# Minibinder variants against a ureidoglycine aminohydrolase cupin domain

The binder covered a largely acidic surface on the cupin domain of an Actinomycetes (S)-ureidoglycine aminohydrolase, made up of strands, nearby loops and a short helical stretch. It was a helical protein of 76 residues that met this surface mainly with its second helix. All structures and binding outcomes here were computed, and none was measured.

Target sequence: MVDHELALPQTMPLEPLPADQVLQGSPLAGTVPLTTVADTEVGVWEMTPGVCTDVETDEVFVVLSGSATVQFEDGTAVELGPGSVVRLYEGEHTTWTVRETLRKIYLA

Starting binder sequence: TRRAAARRRRRLRRRLSYNARKIFPRMFARQREEGMGEDEAHELLTRQMEAFLAGDNERLRELTAPEFAAQLEALQ

Every replacement was made in the binder. Each variant was built from and compared with the current lead, initially the starting design.

## Y18F and E33N

The binder's Tyr18 lay against the target's Thr31, Glu59, Tyr106 and Ala108, hydrogen bonding to Glu59 and, through its own backbone, to Glu41. The binder's Glu33 only grazed the target's His93. Should Y18F and E33N be adopted, the model predicted, the target would be held far more weakly.

The variant could not be placed reliably. Phenylalanine keeps the ring but lacks the hydroxyl, so losing the bond to Glu59 was a plausible cause, though E33N may have contributed.

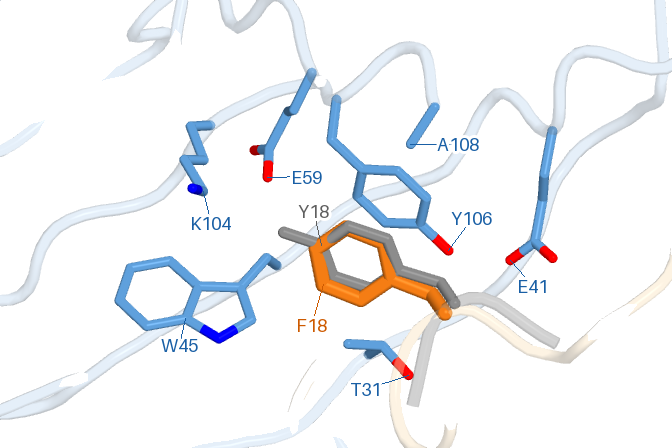
Y18F laid onto the earlier pose near the target's Thr31, Glu59 and Tyr106, with the old side chain gray, the new one orange and target residues blue. These views use one predicted model apiece and draw its polar contacts as dashes; the description keeps to bonds found in a majority of the models.

## R26A

The binder's Arg26 formed a salt bridge with the target's Asp20, hydrogen bonded to Gln21 and rested against Gln21 and Val55. The model suggested that R26A left affinity lower than before.

No dependable binding position emerged. Alanine has neither the reach nor the charge of arginine, which probably explained the loss.

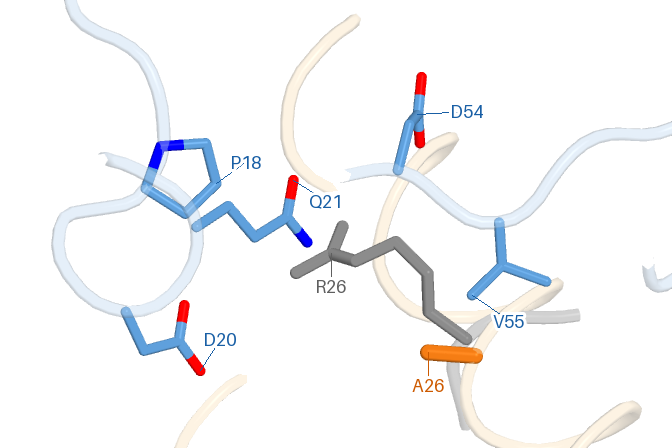
R26A with the target's Asp20, Gln21 and Val55.

## K22E

The binder's Lys22 made salt bridges with the target's Asp54 and Glu56. K22E, when placed in the current lead, shifted predicted binding very unfavorably.

The model found no convincing complex. Putting a carboxylate beside these acidic residues likely turned attraction into repulsion.

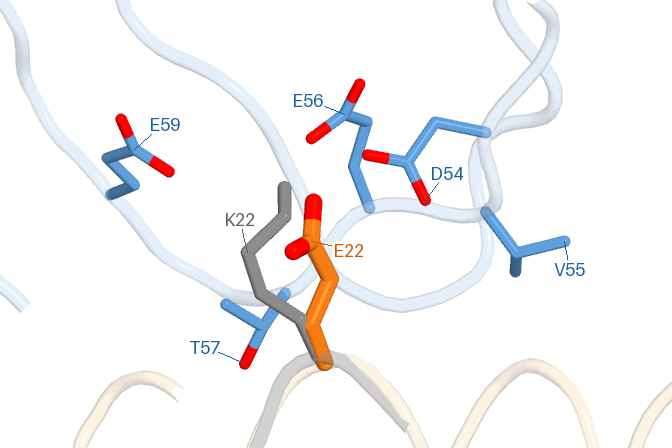
K22E laid onto the earlier pose, with the target's Asp54 and Glu56.

## Y18W and R26A

Y18W replaced the binder's tyrosine beside the target's Glu59 and Tyr106, while R26A removed the arginine that reached Asp20, Gln21 and Val55. With both adopted, the target was expected to be held much more weakly.

The binding mode became uncertain. R26A alone had cost less, suggesting that tryptophan added to the damage, perhaps through its bulk and lack of a hydroxyl.

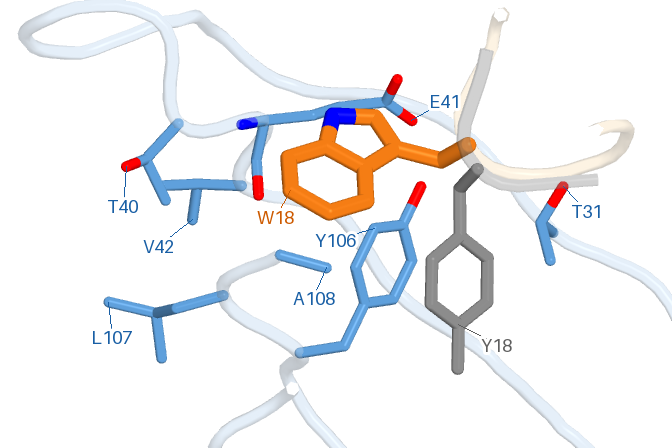
Y18W laid onto the earlier pose, with the target's Thr31, Glu41 and Tyr106.

## Y18K and R30D

The binder's Tyr18 was hydrogen bonded to the target's Glu59, and its Arg30 was paired with the target's Asp20. The model suggested that Y18K and R30D left affinity far lower than before.

No trustworthy arrangement was found. Lysine might suit a glutamate but cannot supply a ring's flat surface, and the new aspartate may have repelled Asp20. The two effects could not be separated.

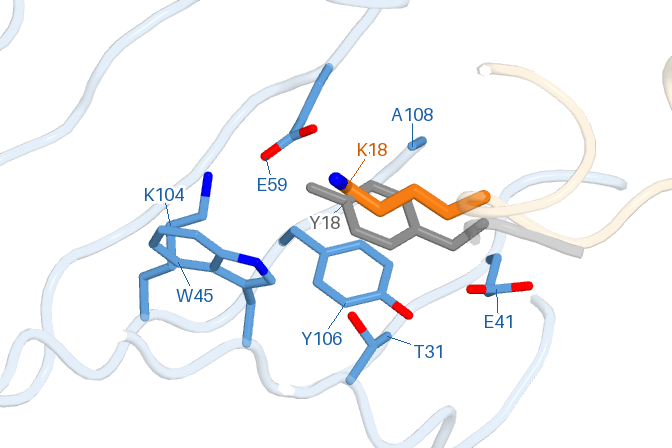
Y18K with the target's Glu41, Glu59 and Tyr106.

## R13F and R26K

The binder's Arg13, in the first helix, leaned on the target's Glu90 and formed a salt bridge with it. Its Arg26 engaged the target's Asp20, Gln21 and Val55. Placing R13F and R26K in the current lead moved computed binding sharply in the unfavorable direction.

The variant had no well-defined position. Phenylalanine cannot form a salt bridge, and lysine is shorter than arginine with fewer hydrogen-bond donors, so either could have been responsible.

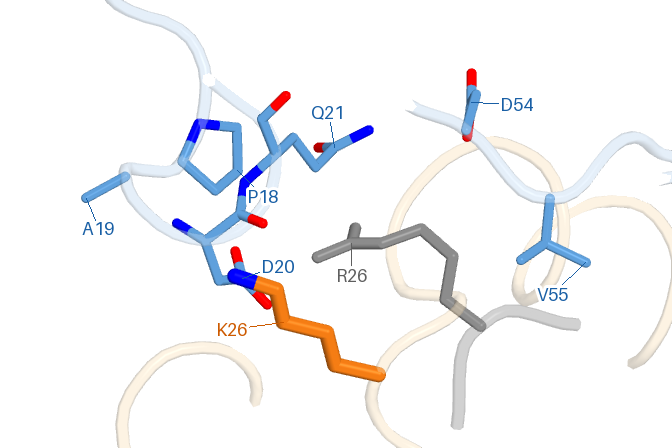
R26K laid onto the earlier pose, with the target's Asp20, Gln21 and Val55.

## H42K

The binder's His42, in the third helix, had no lasting contact with the target. Should H42K be adopted, the prediction ran, the target would be held more tightly. This variant became the current lead.

Lys42 made no stable contact either, and the salt bridge from the binder's Arg30 to the target's Asp20 disappeared. The contacts did not explain the gain, although extra positive charge might suit an acidic target.

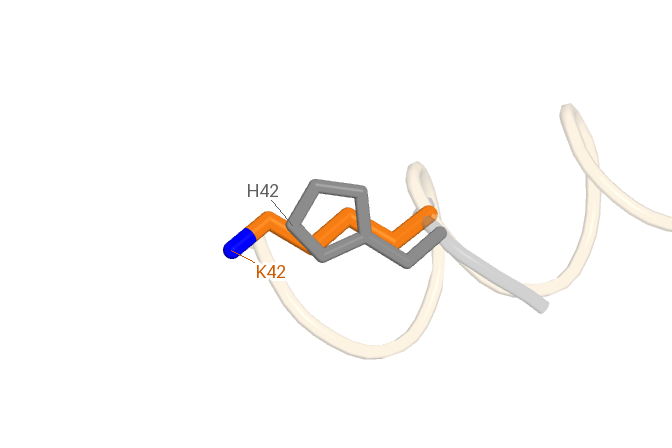
H42K, with no target residue close enough to be drawn.

## Y18L and R26I

The binder's Tyr18 still sat among the target's Thr31, Glu59, Tyr106 and Ala108, while its Arg26 touched Val55 and hydrogen bonded to Gln21. According to the model, Y18L and R26I left affinity much lower than before.

The complex could not be modelled with confidence. Neither new side chain can hydrogen bond, which suggested that nonpolar bulk was not enough at one or both sites.

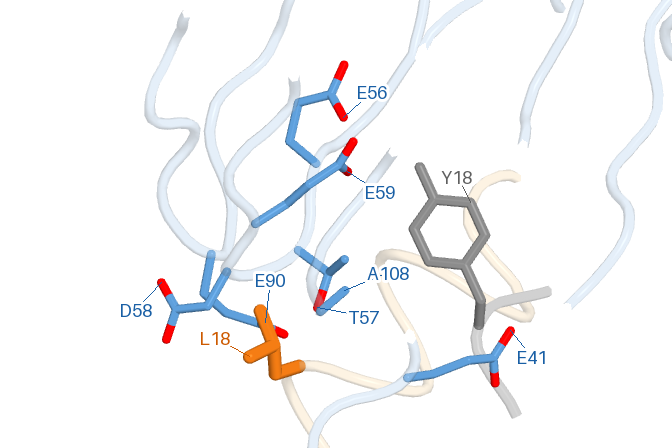
Y18L laid onto the earlier pose, with the target's Glu41, Glu56 and Glu59.

## Y18L and K22Y

Y18L changed the binder's partner for the target's Glu59, and K22Y its partner for Asp54 and Glu56. In the current lead, the pair shifted predicted binding strongly for the worse.

Where the variant would sit was unclear. It lacked both the original tyrosine hydroxyl and the lysine charge, probably leaving these target carboxylates poorly matched.

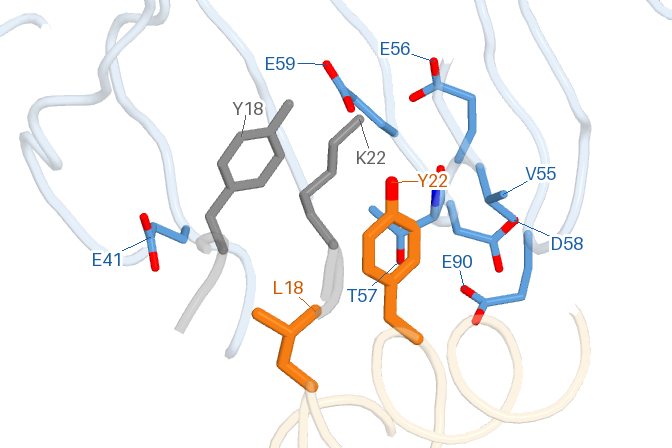
Y18L and K22Y laid onto the earlier pose, with the target's Val55, Glu56 and Glu59.

## R26Q and Q71W

The binder's Arg26 contacted the target's Gln21 and Val55, and its Gln71, in the fifth helix, rested on the target's Pro18. With R26Q and Q71W adopted, the modelled hold on the target was far weaker.

No reliable placement resulted. Glutamine can hydrogen bond but is shorter than arginine and uncharged, while tryptophan may have crowded Pro18. Neither replacement could be blamed alone.

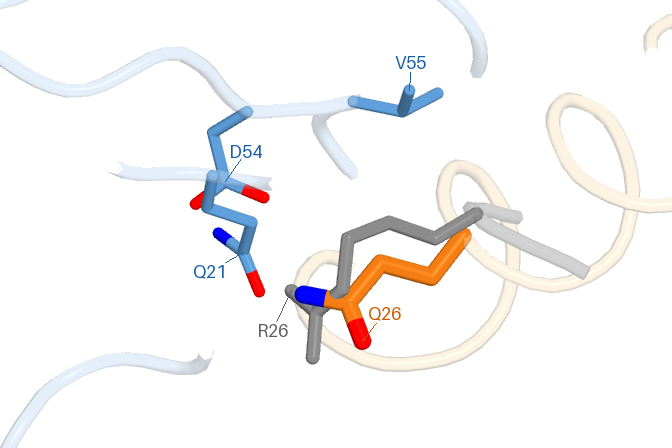
R26Q laid onto the earlier pose, with the target's Gln21, Asp54 and Val55.

## Q71R

This replacement changed only the binder's Gln71, which lay against the target's Pro18. The model suggested that Q71R left affinity lower than before.

Arg71 merely brushed the target's Pro18 and Gln21. Elsewhere, the binder's Arg13 gained contact with the target's Glu90, and its Arg30 paired with Asp20 again. Looser contact at Pro18 may have outweighed these gains, and added positive charge was evidently not helpful everywhere.

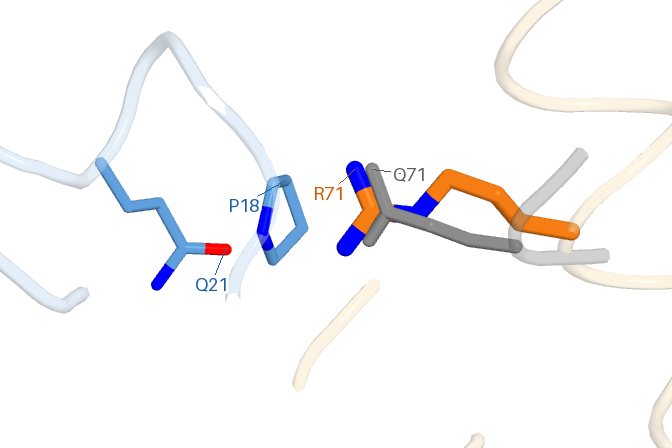
Q71R with the target's Pro18 and Gln21.

## A20Q and P25A

The binder's Ala20 had no persistent target contact, while its Pro25, within the second helix, touched the target's Val55. A20Q and P25A, when placed in the current lead, shifted predicted binding favorably. Both were carried forward with H42K.

Gln20 stayed clear of the target, and Ala25 kept the contact with Val55. The binder's Ala29 now touched Val55 too, its Lys22 hydrogen bonded to that residue's backbone, and its Arg30 regained the salt bridge with Asp20. Removing a proline may have let the helix settle closer, though A20Q could have shared the credit.

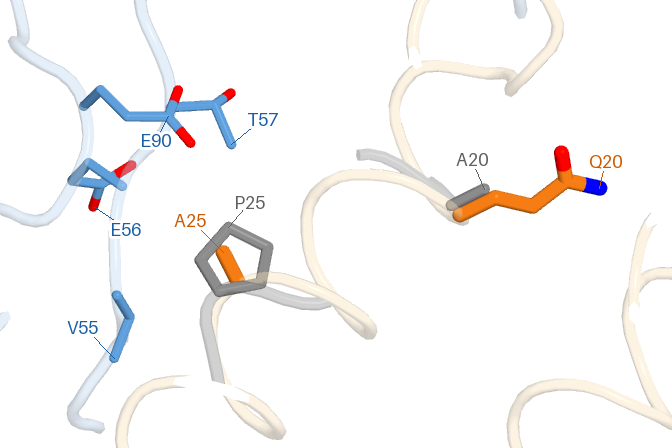
P25A and A20Q with the target's Val55, Glu56 and Thr57.

## R14K and R26M

In the current lead, the binder's Arg14 formed a salt bridge with the target's Asp39. Its Arg26 formed one with Asp54, besides contacting Gln21 and Val55. Should R14K and R26M be adopted, the target was predicted to be held more weakly.

Lys14 made no lasting contact. Met26 still lay against Gln21 and Val55 but lost the hydrogen bond to Gln21 and the salt bridge. Methionine seemed to mimic arginine's nonpolar stem, and polar losses at either position could explain the decline.

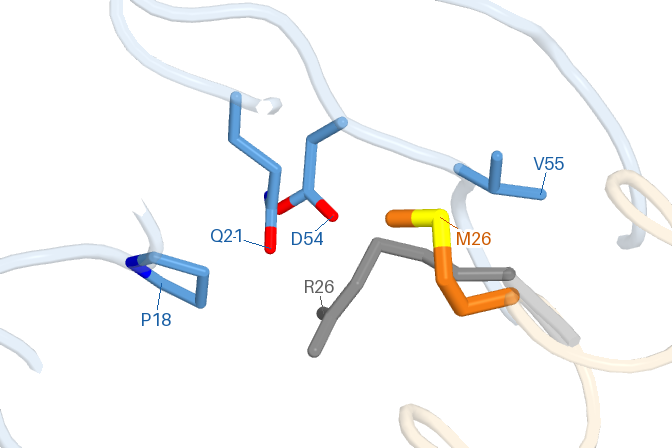
R26M with the target's Gln21, Asp54 and Val55.

## Y18E and A29P

The binder's Tyr18 was bonded to the target's Glu41 and Glu59, and its Ala29 touched the target's Val55. The calculations suggested that Y18E and A29P left affinity far below its previous level.

The model settled on no credible complex. Glutamate would bring negative charge to an acidic site and proline could distort the contact helix, so either might have been enough.

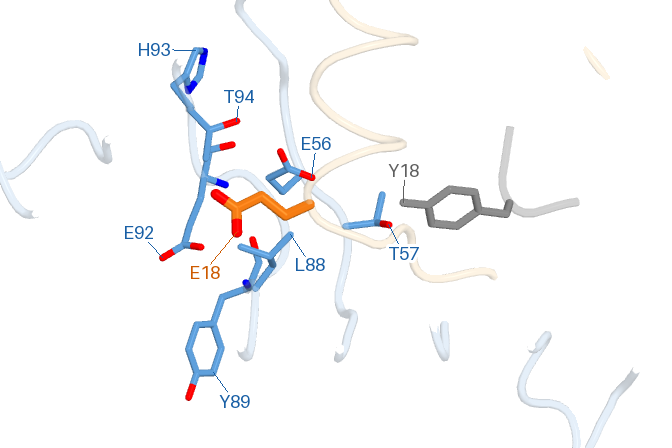
Y18E laid onto the earlier pose, with the target's Glu56, Thr57 and His93.

## R13A and N19Q

The binder's Arg13 by now had no consistent target contact, while its Asn19 touched and hydrogen bonded to the target's Thr31. Placed in the current lead, R13A and N19Q moved computed binding in a favorable direction, and both were kept.

Ala13 made no contact, and Gln19 only skimmed Thr31, without the hydrogen bond. The contacts did not account for the gain, although both new residues are well suited to helices.

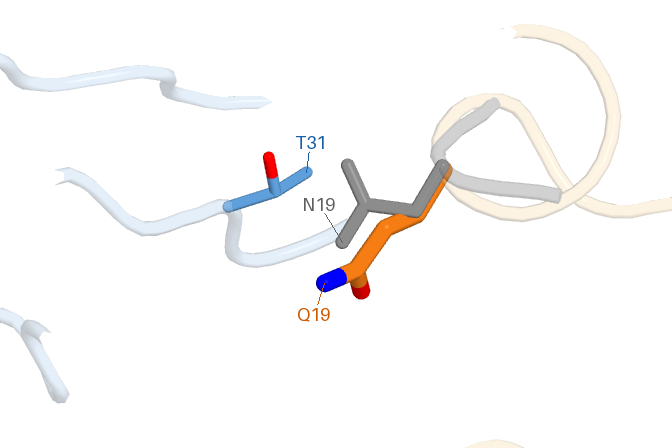
N19Q with the target's Thr31.

## R21T and R30M

The binder's Arg21 hydrogen bonded to the backbone of the target's Ala108, and its Arg30 paired with the target's Asp20. Were R21T and R30M adopted, the model predicted a far weaker hold on the target.

The variant could not be positioned with any certainty. Threonine was probably too short to reach Ala108, and methionine cannot form a salt bridge. An earlier lead had managed without that bridge, which hinted at R21T without isolating it.

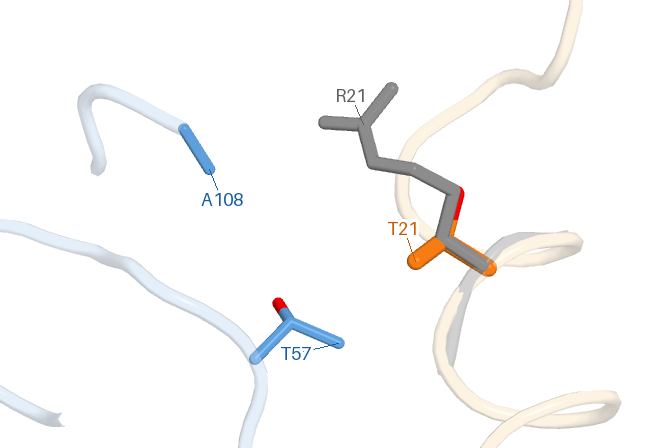
R21T laid onto the earlier pose, with the target's Thr57 and Ala108.

## The final design

The best design overall carried R13A, N19Q, A20Q, P25A and H42K. It was predicted to bind far better than the start, with a confidently modelled interface.

Final binder sequence: TRRAAARRRRRLARRLSYQQRKIFARMFARQREEGMGEDEAKELLTRQMEAFLAGDNERLRELTAPEFAAQLEALQ

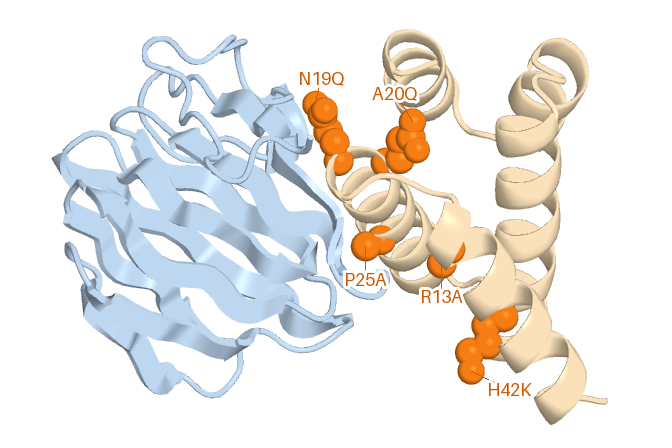
The final complex, with the target pale blue, the binder pale orange and side chains that differ from the start as orange spheres.

## What the target wants from a binder

The predictions favored a helix that met the target's acidic groups with hydrogen-bond donors and positive charge. At binder position 18 they favored tyrosine, with its ring against the target's Thr31, Tyr106 and Ala108 and a hydrogen bond to Glu59. Every variant lacking it fared far worse, although each carried a second replacement.

Single replacements gave the clearest support to the binder's Lys22, facing the target's Asp54 and Glu56, and its Arg26, reaching Gln21, Asp54 and Val55. Less directly, the models favored arginine at binder position 21 for the Ala108 backbone and at 30 for Asp20, with small, helix-friendly alanines at 25 and 29 against Val55.

The predictions argued against reversing the charge at binder position 22, truncating Arg26 and putting arginine at 71. They also cautioned, from paired replacements only, against acidic residues at 18 or 30 and proline in the contact helix.